Side-chain choices in a minibinder against a barstar family protein

The target is a barstar family protein from Pseudomonadota.

Target sequence: MFTEADCQGRPDWHLLQNGAVNLFHDPEILARARADLASLGYELAEISCRESMSSFERQFSDLLHWEDQFGYAPWSGKLDALNDGMRDYPFGASERSALVIDGFHRLASKDAAYAHGLLDILESAARDHLLFGRTLVALIQTDDRSYHASGLGARRANWNSREWRPLRPYD

The starting binder is a 65-residue chain with three helices: SEENDFLFLLMLKQIFNSPDPKLSPEFIEKLQKAVEEYKKNGVSEEVLEMMRGLYKEFLEFLRRQ

Co-folded model of the target and the binder:
Amino acid sequence: MFTEADCQGRPDWHLLQNGAVNLFHDPEILARARADLASLGYELAEISCRESMSSFERQFSDLLHWEDQFGYAPWSGKLDALNDGMRDYPFGASERSALVIDGFHRLASKDAAYAHGLLDILESAARDHLLFGRTLVALIQTDDRSYHASGLGARRANWNSREWRPLRPYD
Amino acid sequence: SEENDFLFLLMLKQIFNSPDPKLSPEFIEKLQKAVEEYKKNGVSEEVLEMMRGLYKEFLEFLRRQ
């Protein structure tokens, strides 16, 4: 009998079963999640909040093929437009993508409401894509272990289970 | 296929274990279309039986909205 137990052997089940937005602090834990998803054929897309806001906007624009979608570039940084851009997320042939956002604490410390709205858009987009067999997971790296986000498309961002106290290395 | 079963179970897990009881009419329409597409693409009999049970619970949930 095919069951949820048959799903639990796949690392992407653990990253998606309670929502698509996942929080990471420890670089080794994040690196393992990235490697696991790559082994399952996920195309990794990476952007960073560690530089300027304009750099973040350009990285996101490039990731989303913004000019192809909207006839201009870069994305303005407005969340309404990002929501539209995420609807036509450019999946590759595998139809599996992992969006890695590095240094998210930089964005959240500047504008907590904007950062929350961005994660809400990612969760909602991932839910919509899953309805039609496309898998989007967000891996959010933050140096702020106290960060908390709830109300993301009726879900919450979950810390990877290995990030809780006490920390355990991967076996 | 096992992949189609996996994705279907993942979708059901996210929807039916959601803490938010409010589902928009637009989302319900999208969900109905998605279920038909998953069934068209082949879902195992075991997963279909689980869906029938969950679908009954889902219909009861909708009546309470």
């Amino acid at each position: 009998m095919f069951t949820e137990a048959d799903c639990q052997g796949r690392p992407d089940w653990h990253l998606l079963q309670n929502g698509a937005v996942n929080l990471f602090h420890d670089p080794e834990i994040l690196a393992r999640a990235r490697a696991d998803l790559a082994s399952l054929g996920y195309e990794l897309a990476e952007i960073s909040c560690r530089e300027s806001m304009s750099s973040f906007e350009r990285q996101f624009s490039d990731l989303l093929h913004w000019e192809d979608q909207f006839g201009y570039a870069p994305w303005s940084g407005k969340l309404d437009a990002l929501n539209d851009g995420m609807r036509d997320y450019p999946f590759g042939a595998s139809e599996r993508s992992a969006l890695v956002i590095d240094g998210f604490h930089r964005l959240a410390s500047k504008d907590a409401a904007y950062a929350h709205g961005l994660l809400d858009i990612l969760e909602s987009a991932a839910r919509d894509h899953l309805l039609f067999g496309r898998t989007l997971v967000a891996l959010i790296q933050t140096d702020d272990r106290s960060y908390h986000a709830s109300g993301l498309g009726a879900r919450r961002a979950n810390w990877n289970s290995r990030e809780w106290r006490p920390l355990r290395p991967y076996d | 296929s096992e992949e189609n079963d996996f994705l279907f179970l993942l979708m059901l897990k996210q929807i039916f274990n959601s803490p938010d009881p409010k589902l928009s009419p637009e989302f319900i329409e999208k969900l109905q279309k998605a279920v038909e597409e998953y069934k068209k693409n082949g879902v195992s009999e075991e997963v279909l039986e689980m869906m029938r049970g969950l679908y009954k619970e889902f219909l009861e949930f909708l009546r309470r909205q």

The site combines the target's N-terminal region, including F2, W13 and Q17, with its stretch from R127 to G133 and nearby R155. Binder helix 1 supplies most of the initial contacts, while helix 2 leans on target L131. All structures here are models, so every effect on binding is a prediction rather than a measurement. Mutations always refer to the binder, and each mutant is compared with the parent sequence, the best design up to that point.

1. F27->Y + E46->D scores level with the parent sequence, which is retained. In helix 2, tyrosine lies against target R127 and L131 just as phenylalanine does, and in helix 3 the shorter acid still touches target M1. Both mutations conserve the chemistry and the contacts.

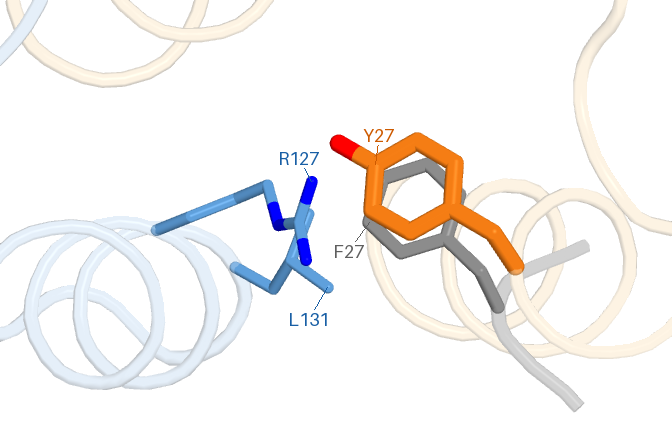
F27->Y beside target R127 and L131, with the old side chain gray, the new one orange and target residues blue. Each close-up shows one of several predicted models, with close polar atoms joined by dashes; only those that persist from model to model count as bonds in the text.

2. D5->A is predicted to destabilize the complex severely. The aspartate, early in helix 1, rests against target F2, whereas the alanine mutant cannot be placed reliably. Losing a polar group here may be costly, although that contact alone does not explain so large an effect.

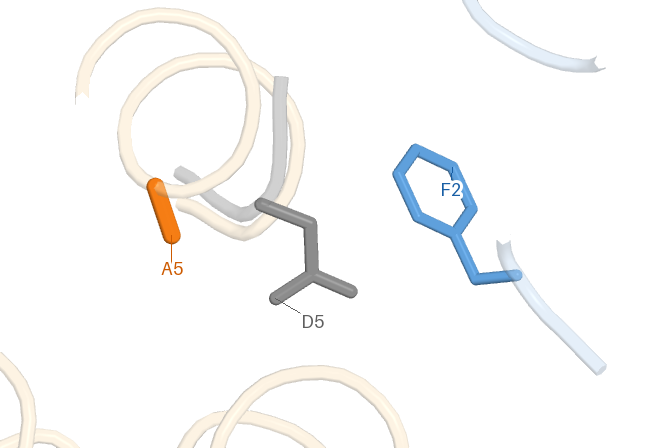
D5->A near target F2, with the mutant laid onto the earlier design's pose.

3. K13->R leaves predicted stability essentially unchanged and is not adopted. Midway along helix 1, lysine forms a salt bridge with target E4 and lies along target W13 and Q17. Arginine preserves this arrangement and adds a hydrogen bond to that glutamine, to no evident benefit.

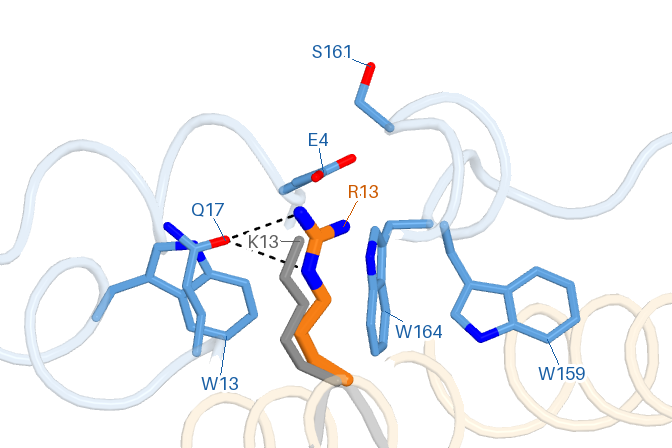
K13->R with target E4, W13 and Q17 among the surrounding residues.

4. L7->Y + E46->A scores below the parent sequence. The helix 1 leucine sits against target G133 and the glutamate against target M1, but the mutant has no dependable pose. A bulky ring might crowd the glycine's backbone, though either mutation could be responsible.

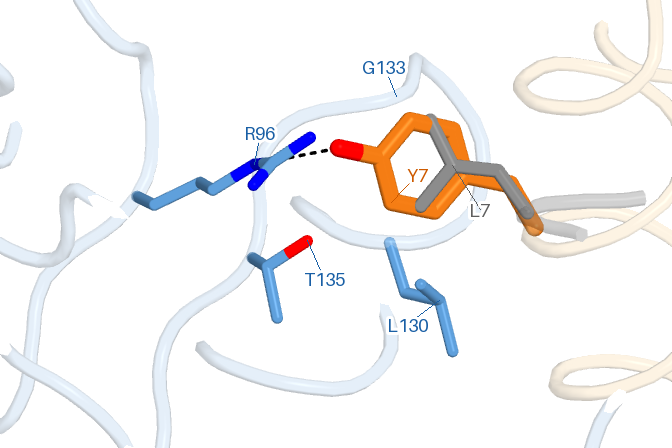
L7->Y near target R96, L130, G133 and T135.

5. K13->Y is predicted to stabilize the complex greatly, and this mutant becomes the parent sequence. Tyrosine replaces the salt bridge to target E4 with a hydrogen bond and sets its ring against target E4 and W13. The binder shifts: its D5 and Y38 now hydrogen-bond to the backbone of target F2, and its R52 to that of target L131. Some contacts are given up, including the salt bridge from binder K30 to target D128. The gain plausibly reflects both aromatic packing and the new seating.

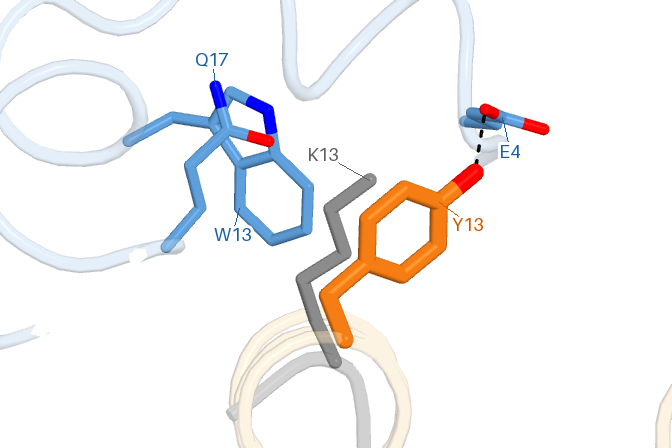
K13->Y alongside target E4, W13 and Q17.

6. Q14->N scores far below the parent sequence. This helix 1 glutamine hydrogen-bonds to the backbone of target L16, and its own backbone bonds to target R155. Asparagine offers the same amide on a chain one carbon shorter, yet yields no trustworthy pose. The amide probably needs glutamine's reach.

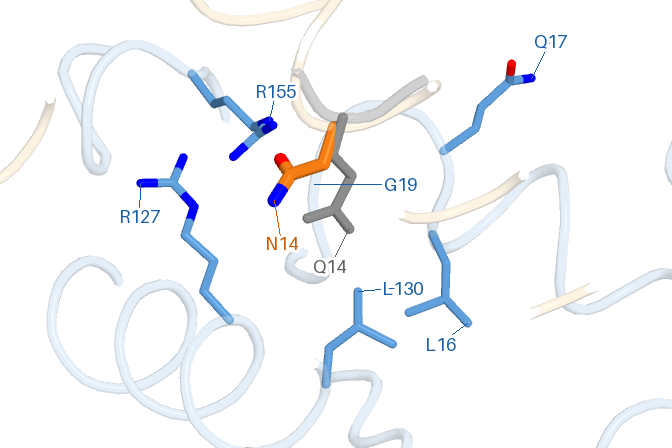
Q14->N near target L16, Q17 and R155, with the mutant laid onto the earlier design's pose.

7. Y13->K + Q32->K is predicted to destabilize the complex. Lysine 13 recovers its salt bridge with target E4, but the binder moves again and loses the backbone hydrogen bonds that arrived with tyrosine. Position 32, in helix 2, has no persistent target contact in either form, so the reversion is the likelier cause.

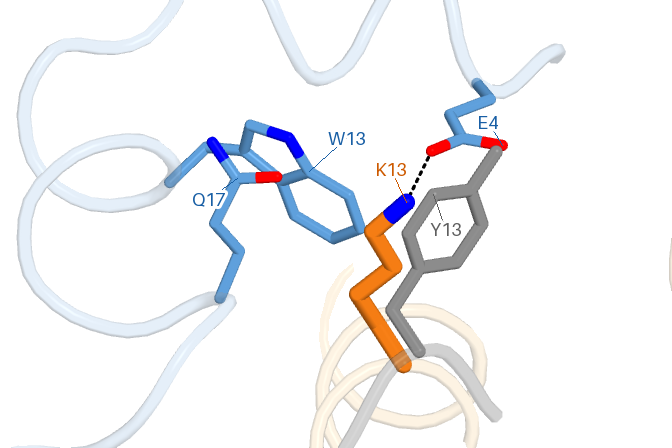
Y13->K beside target E4, W13 and Q17.

8. With D5->E + L62->Y, predicted stability holds steady, and the parent sequence stays. Glutamate still touches target F2 but lacks aspartate's hydrogen bond to its backbone. In helix 3, position 62 moves from target R127 to target A154. Binder R63 gains hydrogen bonds to target S124 while binder Y38 loses its bond to target F2, so gains and losses may cancel.

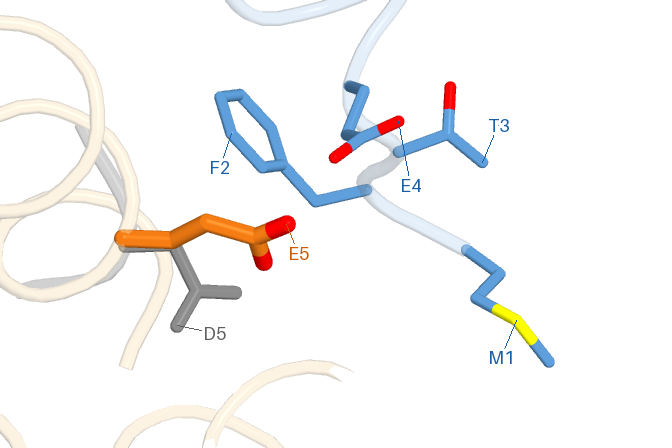
D5->E next to target M1, F2, T3 and E4.

9. L10->K + Y13->F is predicted to destabilize the complex sharply. In the parent sequence, the helix 1 leucine nestles among target W13, L16, Q17 and L130; for the mutant, no reliable placement emerges. Burying a charge in that largely nonpolar patch is a likely problem, but phenylalanine also removes the hydroxyl that bonds to target E4, and the two effects cannot be separated.

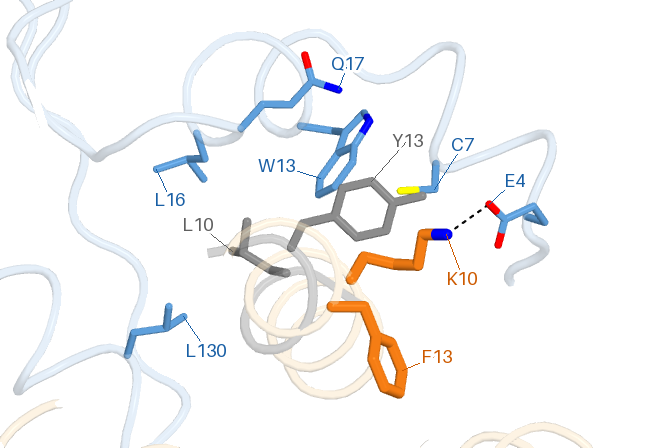
L10->K + Y13->F among target E4, W13, L16, Q17 and L130.

10. E3->M + Y13->I + F58->A + L59->A scores far below the parent sequence. Methionine cannot make glutamate's salt bridges to target R10 and R96, and isoleucine has no ring to offer target W13. The alanines trim helix 3 where it meets target R127 and grazes target R155. The resulting pose is uncertain, and no single mutation can be blamed.

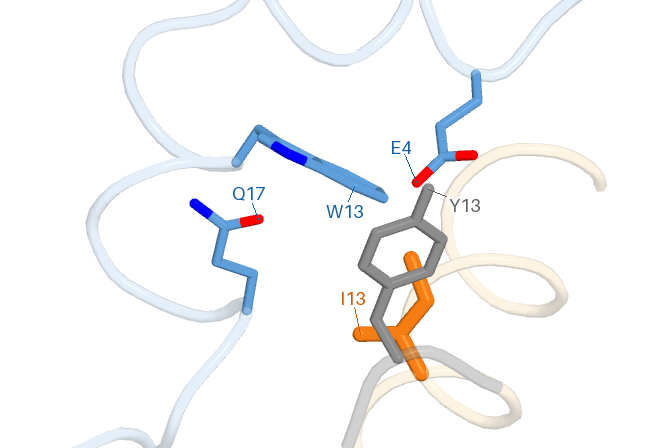
Y13->I near target E4, W13 and Q17.

11. For L10->M + R52->I, the prediction is a large destabilization. Methionine stays nonpolar but changes the shape presented to the patch around target L16 and L130. Isoleucine, in helix 3, cannot supply arginine's hydrogen bond to the backbone of target L131. Either could matter, and the mutant's pose is too doubtful to tell.

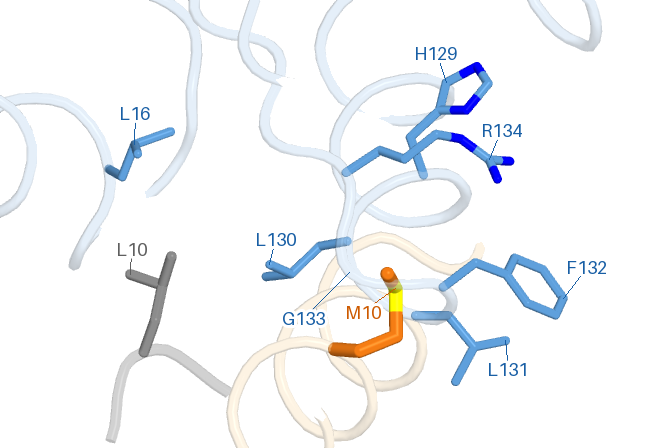
L10->M near target L16 and L130, with the mutant laid onto the earlier design's pose.

12. E3->R + F6->Y + L59->I + L62->E scores above the parent sequence and replaces it. Arginine 3 trades its predecessor's salt bridges for hydrogen bonds to target T135 and the backbones of target E95 and G133, despite nearby positive charges on target R10 and R96. Tyrosine 6 keeps phenylalanine's packing and adds hydrogen bonds to target D12 and the backbone of target W13.

Along helix 3, isoleucine maintains the contact with target R127, while glutamate 62 forms salt bridges with target R127 and R155. Binder N17 and R63 also gain hydrogen bonds, to target Q17 and S124 respectively. Polar groups finding partners may explain the improvement, but the credit belongs to the set.

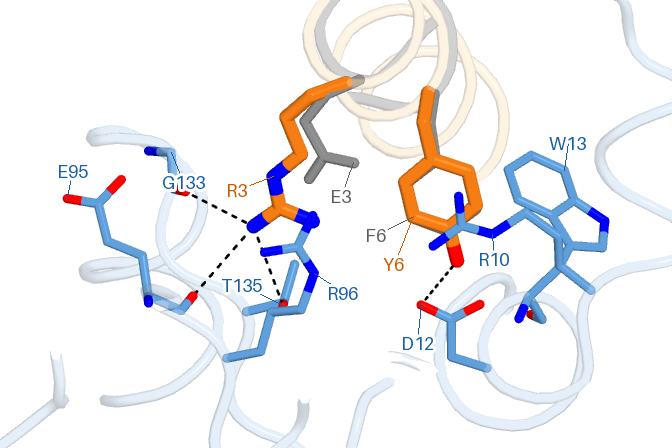
F6->Y + E3->R with target R10, D12, W13, E95, R96, G133 and T135.

13. E2->L + Y55->F + F58->Y + R63->H is predicted to destabilize the complex strongly. Leucine 2 still touches target F2, phenylalanine 55 keeps tyrosine's contacts with target R127, L130 and L131, and tyrosine 58 gains a hydrogen bond to target R155. Histidine 63, however, loses arginine's hydrogen bonds to target S124 and its salt bridge to target D128. That is the most visible loss, though it is not tested alone.

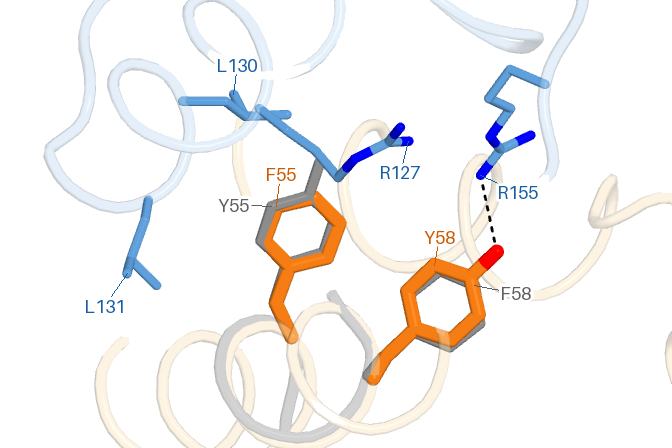
Y55->F + F58->Y near target R127, L130, L131 and R155.

14. Y6->W + Q14->I + K39->L + Y55->M falls far below the parent sequence in score. Tryptophan extends to target L16 and T135 but forfeits tyrosine's hydrogen bonds. Isoleucine 14 cannot bond through its side chain to the backbone of target L16, and methionine 55 retains only target L131. Position 39 loses a marginal contact with target M1. Extra nonpolar bulk at position 6 apparently cannot offset the combined losses.

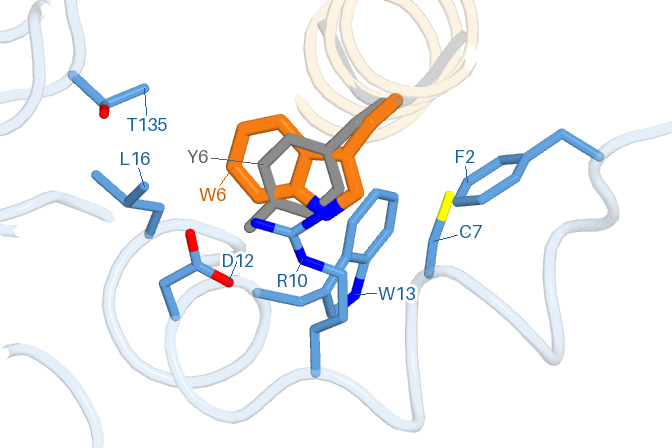
Y6->W among target F2, C7, R10, D12, W13, L16 and T135.

15. D5->S + S18->A is predicted to stabilize the complex and is carried forward. Serine stays against target F2 without aspartate's backbone hydrogen bond, and loop position 18 only brushes target R155 before and after. Binder E2 gains a salt bridge with target R10, binder R3 no longer crowds that arginine, and binder L9 touches target F2. These indirect changes may account for the gain. Binder Y13 loses its hydrogen bond to target E4, which suggests that bond is dispensable.

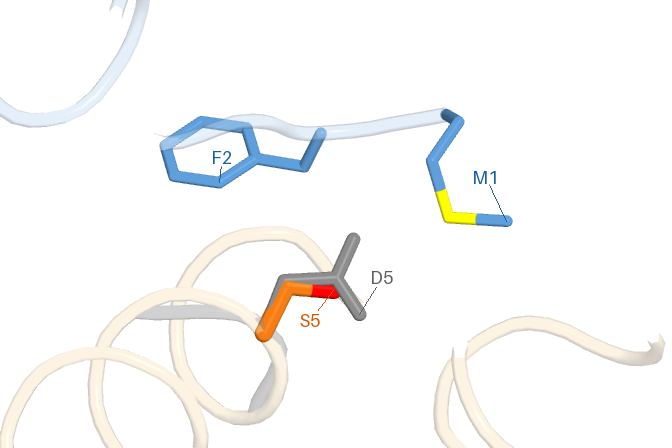
D5->S beside target M1 and F2.

16. Y6->I + L9->Y + Y13->L + Y38->I scores below the parent sequence. Isoleucine 6 loses the hydrogen bonds and touches only target F2 and R10. Tyrosine 9 exchanges target F2 for E4, leucine 13 keeps target W13 but leaves E4, and isoleucine 38 drops the bond to the backbone of target F2. One added tyrosine seemingly does not make up for those removed.

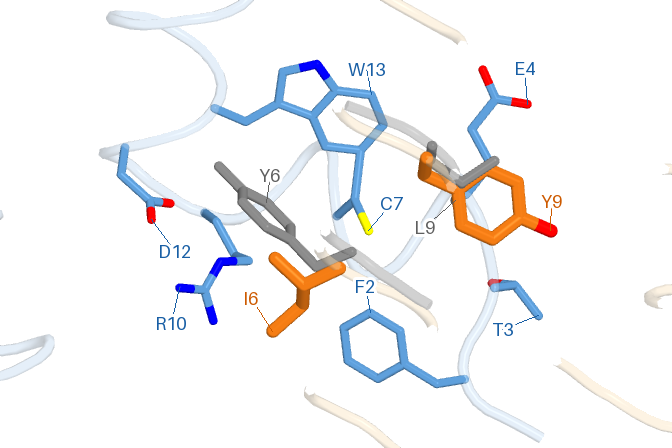
Y6->I + L9->Y near target F2, T3, E4, C7, R10, D12 and W13.

The best design overall is mutant 15, which carries E3->R + D5->S + F6->Y + K13->Y + S18->A + L59->I + L62->E. It scores far above the starting binder, and its interface is modeled with confidence.

Final sequence: SERNSYLFLLMLYQIFNAPDPKLSPEFIEKLQKAVEEYKKNGVSEEVLEMMRGLYKEFIEFERRQ

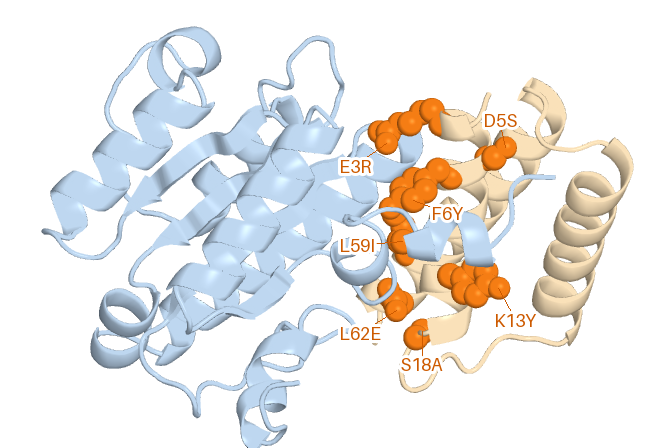
The whole final complex, with the target pale blue, the binder pale orange and side chains that differ from the start as orange spheres.

The predictions favor an interface carried by binder helix 1. The clearest preferences, each backed by a single mutation, are tyrosine at 13 against target W13, full-length glutamine at 14 reaching the backbone of target L16, and a polar residue rather than alanine at 5. With less direct support, they favor leucine at 10 in the nonpolar patch, tyrosine at 6 for both packing and hydrogen bonding, and arginine at 3.

Beyond helix 1, the favored design has Y38 and R52 bonding to target backbone, Y55 and I59 against the target helix bearing R127 and L131, E62 paired with target R127 and R155, and R63 with target S124 and D128. The models argue against shortening Q14 or returning to lysine at 13. More tentatively, they discourage charge at 10, extra bulk at 7, and replacing the hydrogen-bonding side chains at 6, 38, 52 and 63.